Antibody variants against a DUF2188 domain-containing protein

The target was a DUF2188 domain-containing protein from Thermomonosporaceae.

Target sequence: MALEITKTTMTATLNDKVIATGTRTPTGWHVTTWPTPLDRNAAITALSLAERIITHGEDDPCVIEWRRELAHG

Starting antibody Fv, numbered sequentially along each chain (H: marks the heavy chain, L: the light chain, and target residues have no prefix): VH: EVQLVQSGAEVKKPGSSVKVSCKASGGFFLIYAMSWVRQAPGQGLEWMGGIIPTAGIANYAQKFQGRVTITADESTSTAYMELSSLRSEDTAVYYCAREGAVEPWFDSWGQGTLVTVSS VL: NFMLTQPHSVSESPGKTVTISCTRSSGSISSYNAYWYQQRPGSAPTTVIYRGNQRPSGVPDRFSGSIDSSSNSASLTISGLKTEDEADYYCQSYDIYEYFIVFGGGTKLTVL

Predicted complex (target, then binder):
Amino acid sequence: MALEITKTTMTATLNDKVIATGTRTPTGWHVTTWPTPLDRNAAITALSLAERIITHGEDDPCVIEWRRELAHG
Amino acid sequence: EVQLVQSGAEVKKPGSSVKVSCKASGGFFLIYAMSWVRQAPGQGLEWMGGIIPTAGIANYAQKFQGRVTITADESTSTAYMELSSLRSEDTAVYYCAREGAVEPWFDSWGQGTLVTVSS
Amino acid sequence: NFMLTQPHSVSESPGKTVTISCTRSSGSISSYNAYWYQQRPGSAPTTVIYRGNQRPSGVPDRFSGSIDSSSNSASLTISGLKTEDEADYYCQSYDIYEYFIVFGGGTKLTVL
């Protein structure tokens, strides 16, 4: 996964395709694959989660743990 | 329970570089960020920077930008901090500390590595 | 881009209560939270409070944290002081938009 981060945007690319993005908003970062605003590190984790689901599937231990962490945050 | 074990103490000359390692065991290395925090003798804690290993993204405090490089090796669950152009003011204990996946607070600390810079 | 200000030292007698303040210079501390670390002499820091008022497992309930939005500050309160509480205490916070972490200057607690 290639991850590009600016002051206002995040772009996750897998195999030259954009799979998810983050946008800075007044309440934090909005990631297209996560329903609530996130702090910067959580947004990066949400983008990593989106890629990991594609490459390893929903039952991957890392996917399960990242979902748990994001839901608590 | 995660354990963070750092490399041993080092004595360095001014102008050289030091690379400190921090090996994590007993937990998921991939889902956590790793920070480096230093403490000069008799002084407070100072955040140097951190890395998110799965993204390969490192961020540095402005004071250290250009002199510090933080890396991680997922295959060995080890983070590294390299500080270049050492000065006597860089004499300090250097800690690695694990952050949560979503919140930048430290839930585990390494034992510390004393780096002494003297001629 | 923000600072956390702590008193340089505090002292109090065993069995009494002490409060250590941590004031954030910009941005709302209630939005960014505060975290507290204890460092005994010669030891690595350990976490005593996270998310303003939460205790990690193993931290005694005589340690408590609070947030005061009106003064933009966090507080660490230690009741029933013991001589083993003599340590340096650091507050810490962060920015939700940018990845950077700031510690307060630290407070030396003396138990006499």

Every structure and outcome described here was predicted by computation, and none was measured.

Step 1. The first substitution was N to E at position H:59, where the asparagine formed a hydrogen bond with the target's R40. Predicted affinity stayed about the same, so the starting design remained the parent sequence, the one on which the next variant was built. The glutamate made a salt bridge with R40, but the bridge between L:E98 and R24 disappeared, possibly offsetting any benefit.

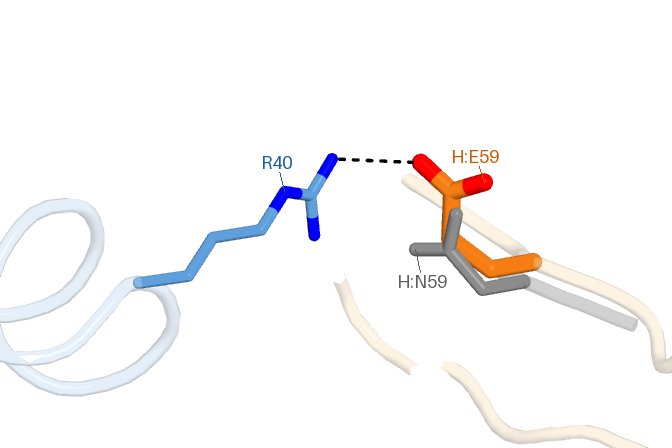
N to E at position H:59 beside R40, with the old side chain in gray, the new one in orange and the target in blue. Each close-up shows one of several predicted models, with close polar atoms joined by dashes; the description keeps to bonds found in a majority of the models.

Step 2. H:I52, in CDR-H2, rested against the target's I44, and the substitution was I to Q at that position. The variant scored level with the parent sequence and was not kept. Glutamine still touched I44 and added hydrogen bonds to T45 and the backbone of N41. A polar group must shed water to make such bonds, which may have cancelled their value.

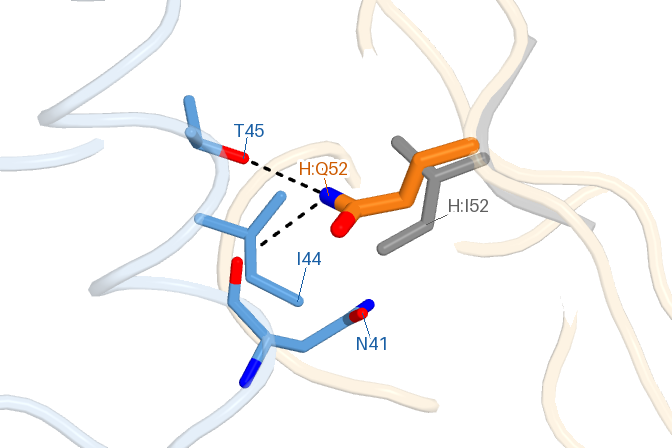
I to Q at position H:52, with target residues N41, I44 and T45.

Step 3. In CDR-H3, V to K at position H:102 replaced a valine that touched A42, E69 and L70. Predicted affinity was far higher, and the variant became the parent sequence. Lysine lay against L70, hydrogen-bonded to its backbone and reached G73, at the end of the target chain. Elsewhere, L:R51 bonded to the G73 backbone and H:I52 met N41, while H:T54 lost W66 and H:I57 lost the target's L3 and I5. The long, positive side chain probably suited the end of this helix, where backbone oxygens tend to be exposed.

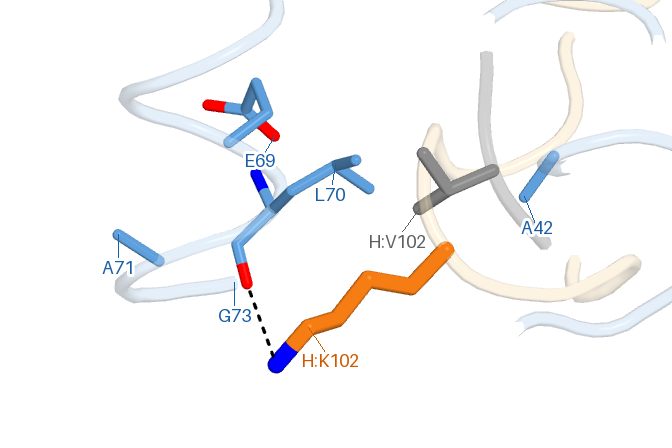
V to K at position H:102, with target residues A42, E69, L70 and G73.

Step 4. Next door, E to N at position H:103 removed the charge from a residue that only grazed D39. The modelled interaction was essentially unchanged, and the glutamate stayed. The asparagine's backbone hydrogen-bonded to D39, H:P104 also met D39, H:T54 regained W66 and H:I57 reached I44, while H:I31 lost C62. These shifts apparently added up to little.

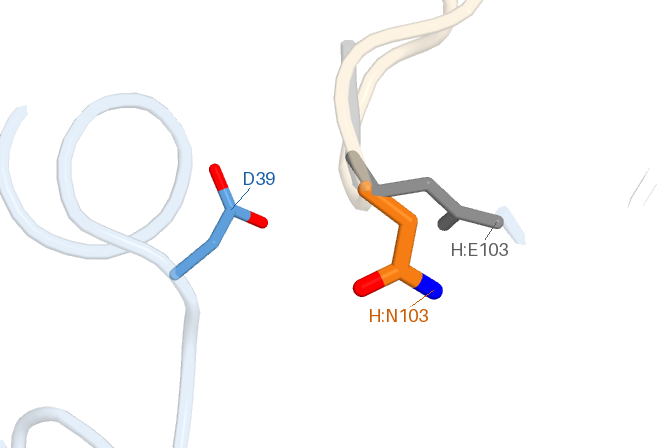
E to N at position H:103, beside the target's D39.

Step 5. The substitution I to Y at position H:31 changed a CDR-H1 residue that sat against C62, E65 and W66 on a target helix. The result was a far poorer predicted binder and was discarded. Tyrosine kept C62 and W66, and its backbone bonded to W66, but it lost E65. Contacts from H:I57 to the target's L3 and I5 and a hydrogen bond from L:Y94 to D39 did not compensate. The large, flat ring may have fitted this surface less well than a compact, branched side chain.

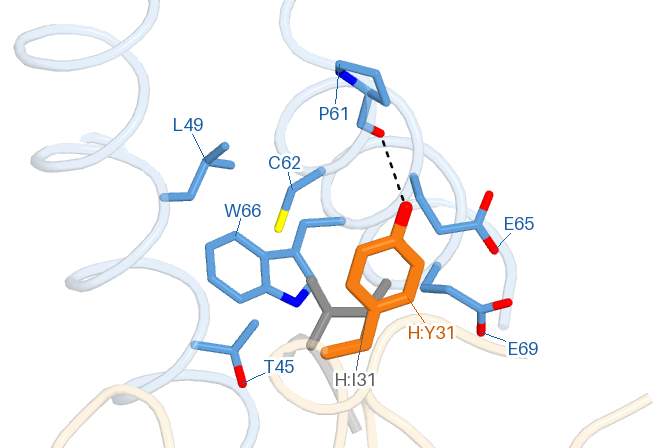
I to Y at position H:31, with target residues including C62, E65 and W66.

Step 6. With T to I at position H:54, the change fell on a threonine that only brushed T45, S48 and L49. This variant was predicted to bind more tightly and took over as the parent sequence. Isoleucine settled against those same helix residues, while H:I31 gained T45 and H:K102 bonded to the G73 backbone. Trading a hydroxyl for more hydrocarbon likely filled a gap and covered the nonpolar surface of L49.

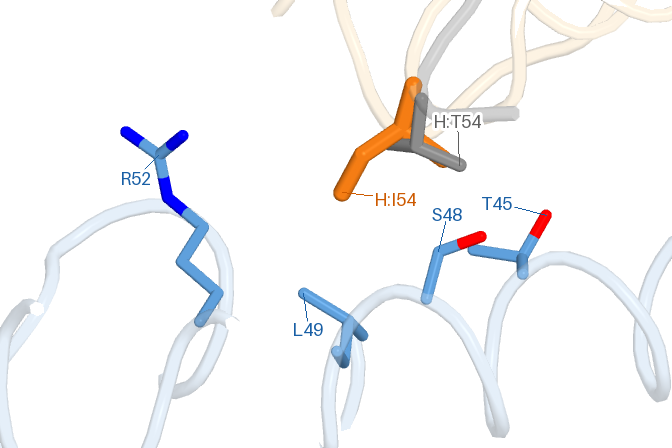
T to I at position H:54, with target residues T45, S48, L49 and R52.

Step 7. Two substitutions came together: I to M at position H:31 and Y to F at position L:94. The isoleucine touched T45, C62, E65 and W66, and the tyrosine leaned on D39. The modelled interaction got much weaker, and neither was kept. Methionine lost T45, and phenylalanine, lacking the hydroxyl, scarcely reached D39. A preference for isoleucine at H:31 would agree with step 5, but either substitution, or both, could have caused the drop.

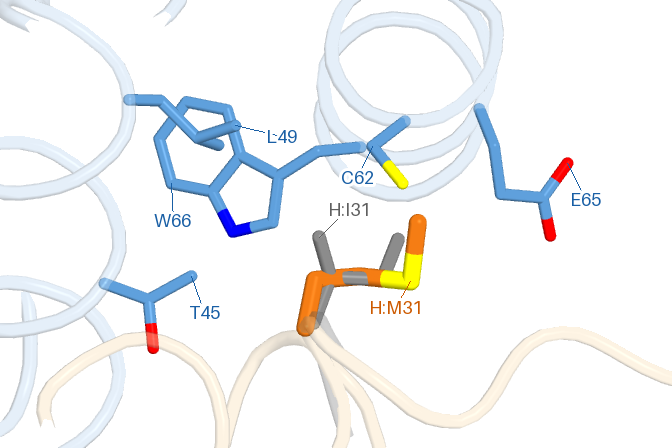
I to M at position H:31, with target residues T45, L49, C62, E65 and W66.

Step 8. A to Q at position H:101 enlarged a CDR-H3 residue that lay against E69. The variant scored below the parent sequence, so alanine stayed. Glutamine kept E69 and also reached W66 and L70, so the contacts alone did not explain the loss. One possibility is that its amide was crowded against these nonpolar residues without a hydrogen-bonding partner.

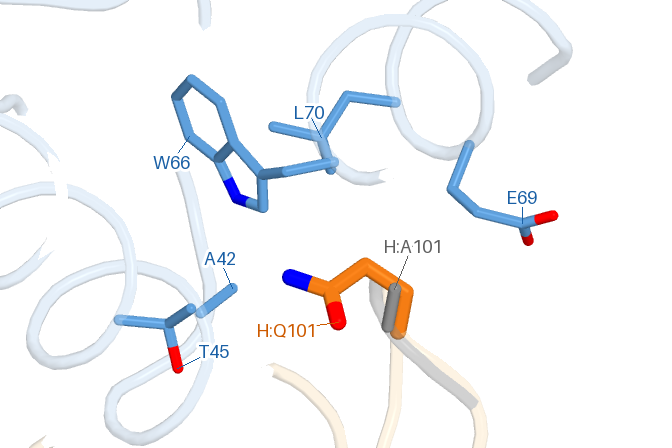
A to Q at position H:101, with target residues including W66, E69 and L70.

Step 9. In CDR-L3, Y to K at position L:97 replaced a tyrosine that touched R24 and G28 and hydrogen-bonded to the backbones of T25 and P26. Predicted affinity hardly moved, and the parent sequence stood. Lysine made only glancing contact with R24 and W29, and L:I96 lost its backbone bond to R40, while H:Y32 met E65 and L:Y99 met R40. Either those gains compensated, or the tyrosine contributed less than its contacts suggested.

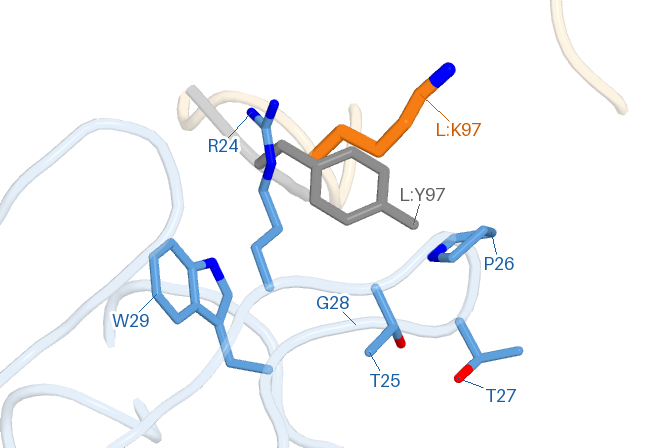
Y to K at position L:97, with the target segment from R24 to W29.

Step 10. F to S at position H:28 took away a ring that covered P61, C62 and E65. The variant was about as good a predicted binder as the parent sequence and was not adopted. Serine retained only a faint contact with E65, which suggests that the ring's contacts added little.

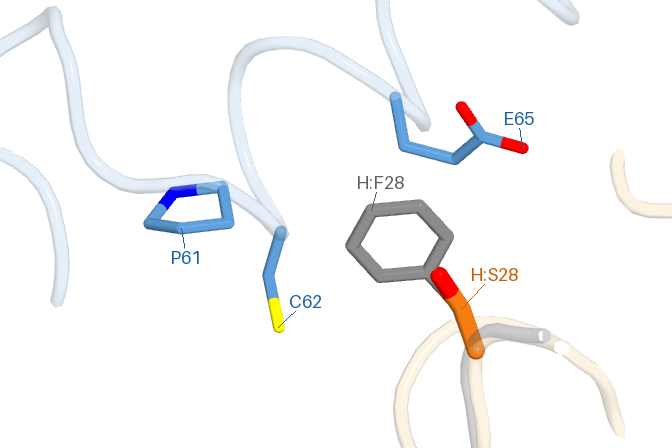
F to S at position H:28, with target residues P61, C62 and E65.

Step 11. Y to F at position L:97 removed the hydroxyl from the tyrosine that lay along R24 and G28 and bonded to the T25 and P26 backbones. The variant scored alongside the parent sequence, which was retained. Those bonds vanished, but phenylalanine touched R24, P26, T27 and G28, and its backbone bonded to W29. The hydroxyl appeared dispensable.

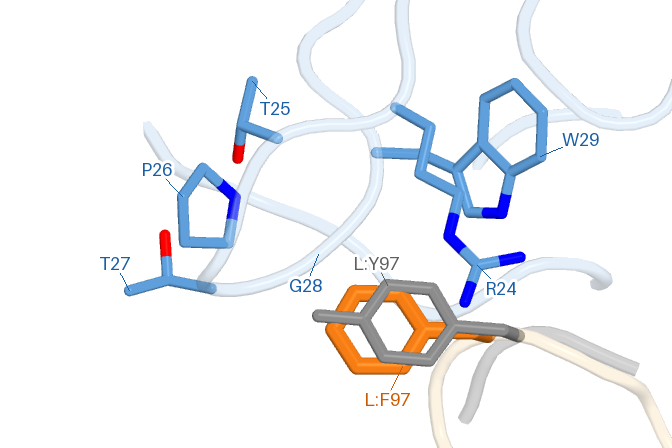
Y to F at position L:97, beside target residues R24 through W29.

Step 12. The same tyrosine, with its contacts to R24, T25, P26 and G28, gave way to a larger ring in Y to W at position L:97. The modelled interaction was about as strong as before, and tyrosine stayed. Tryptophan touched R24, P26 and G28, bonded to the T25 backbone and used its own backbone to bond to W29. L:I96 gained the target's L38, while H:K102 lost its bond to G73. The site seemed to have room for extra bulk without rewarding it.

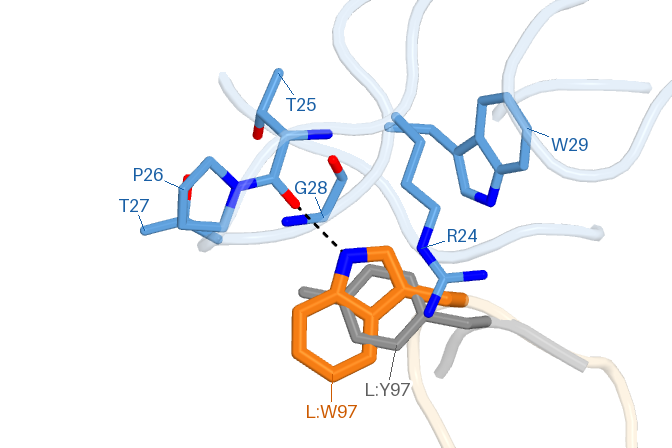
Y to W at position L:97, with the target stretch from R24 to W29.

Step 13. This step paired I to L at position H:57 with E to D at position H:103. The isoleucine touched the target's L3, and the glutamate only skimmed D39. Predicted affinity was higher, and both substitutions entered the parent sequence. Leucine lay against I44 instead, while aspartate remained at the fringe of D39. L:Y99 gained D39 and R40, although the hydrogen bonds from H:N59 to R40 and from H:E99 to N41 were lost. A better nonpolar fit at I44 is plausible, but neither substitution was tested alone, so the credit could not be divided.

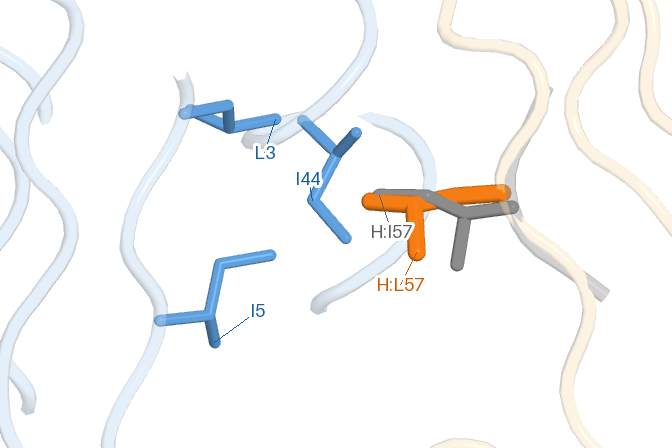
I to L at position H:57, with target residues L3, I5 and I44.

Step 14. N to G at position H:59 removed a side chain that by now hardly reached R40. There was no appreciable change in predicted affinity, and the variant was set aside. Glycine made no lasting contact, L:E98 lost its salt bridge with R24, and L:Y99 lost D39. Together with step 1, this suggested that little depended on the side chain at H:59.

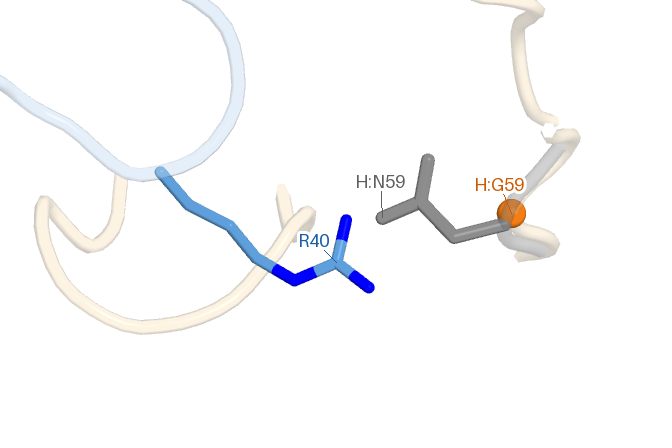
N to G at position H:59, near the target's R40.

Step 15. Two CDR-L3 side chains were shortened, by I to V at position L:96 and E to D at position L:98. The isoleucine touched D39 and shared a backbone-to-backbone hydrogen bond with R40, and the glutamate formed a salt bridge with R24. The pair scored about the same as the parent sequence and was not carried forward. Valine preserved the isoleucine's interactions, aspartate paired with K7 instead, and L:Y99 gained a hydrogen bond to N41. One salt bridge may simply have stood in for the other.

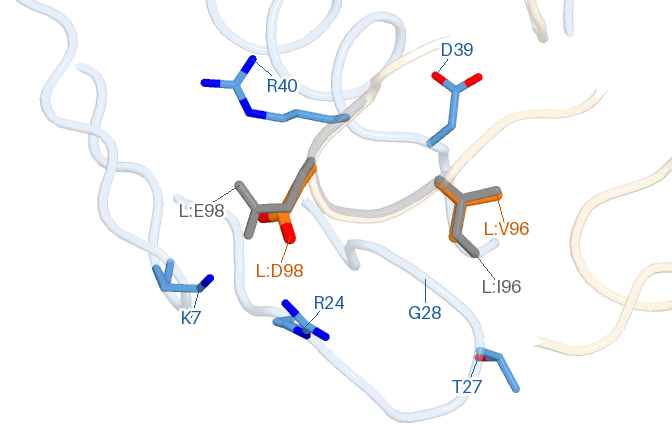
I to V at position L:96 and E to D at position L:98, with target residues including K7, R24, D39 and R40.

Step 16. Y to E at position L:97 put an acid where tyrosine touched R24 and G28, bonded to the T25, P26 and G28 backbones, and bonded through its own backbone to W29. The variant was predicted to bind about as tightly, leaving the parent sequence in place. Glutamate kept the R24 contact and the W29 bond but formed no salt bridge. With rings and both charges tolerated, this position seemed indifferent to side-chain chemistry.

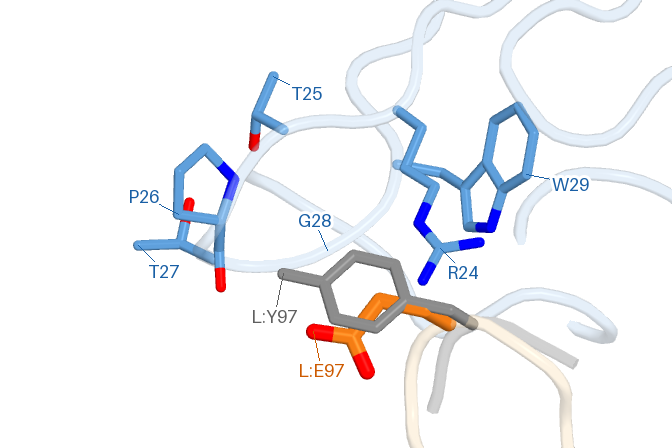
Y to E at position L:97, alongside target residues R24 to W29.

Step 17. F to I at position H:28 exchanged the ring over P61, C62 and E65 for a branched side chain. The modelled interaction held steady, and phenylalanine was retained. Isoleucine touched the same residues, and H:Y32 gained E65. Since serine had also been tolerated, covering this patch probably mattered little.

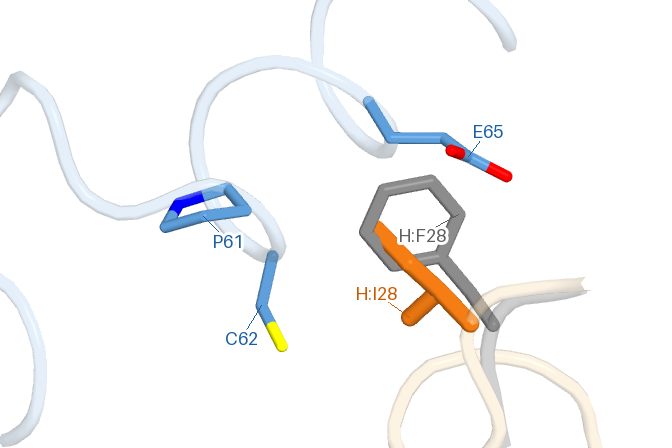
F to I at position H:28, beside target residues P61, C62 and E65.

The best design overall came from step 13 and was a far better predicted binder than the start, with a confidently modelled interface. It carried T to I at position H:54, I to L at position H:57, V to K at position H:102 and E to D at position H:103.

Final sequence: VH: EVQLVQSGAEVKKPGSSVKVSCKASGGFFLIYAMSWVRQAPGQGLEWMGGIIPIAGLANYAQKFQGRVTITADESTSTAYMELSSLRSEDTAVYYCAREGAKDPWFDSWGQGTLVTVSS VL: NFMLTQPHSVSESPGKTVTISCTRSSGSISSYNAYWYQQRPGSAPTTVIYRGNQRPSGVPDRFSGSIDSSSNSASLTISGLKTEDEADYYCQSYDIYEYFIVFGGGTKLTVL

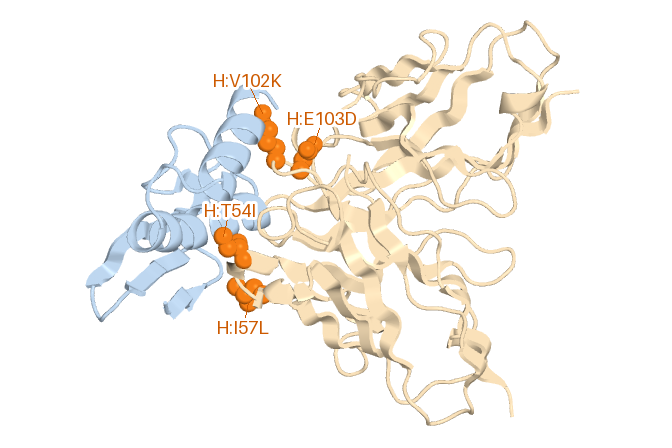
The whole final complex, with the target in pale blue, the binder in pale orange and the side chains that differ from the start as orange spheres.

The predictions favored a binder whose heavy chain fitted closely against the target's helices. That meant lysine at H:102, reaching L70 and G73, and branched nonpolar side chains at H:54 and H:31, with H:I54 against T45, S48 and L49, and H:I31 spanning from T45 and L49 to C62, E65 and W66. A small alanine suited H:101, beside E69. Leucine at H:57 and aspartate at H:103 were favored as a pair.

The light chain met the target mainly around R24 to W29 and D39 to N41, yet L:97 accepted every replacement tried, as did H:28 and H:59 in the heavy chain. The predictions argued against tyrosine at H:31, glutamine at H:101, and methionine at H:31 combined with phenylalanine at L:94. Extra hydrogen bonds or a new salt bridge, as at H:52 and H:59, were not enough to raise predicted affinity.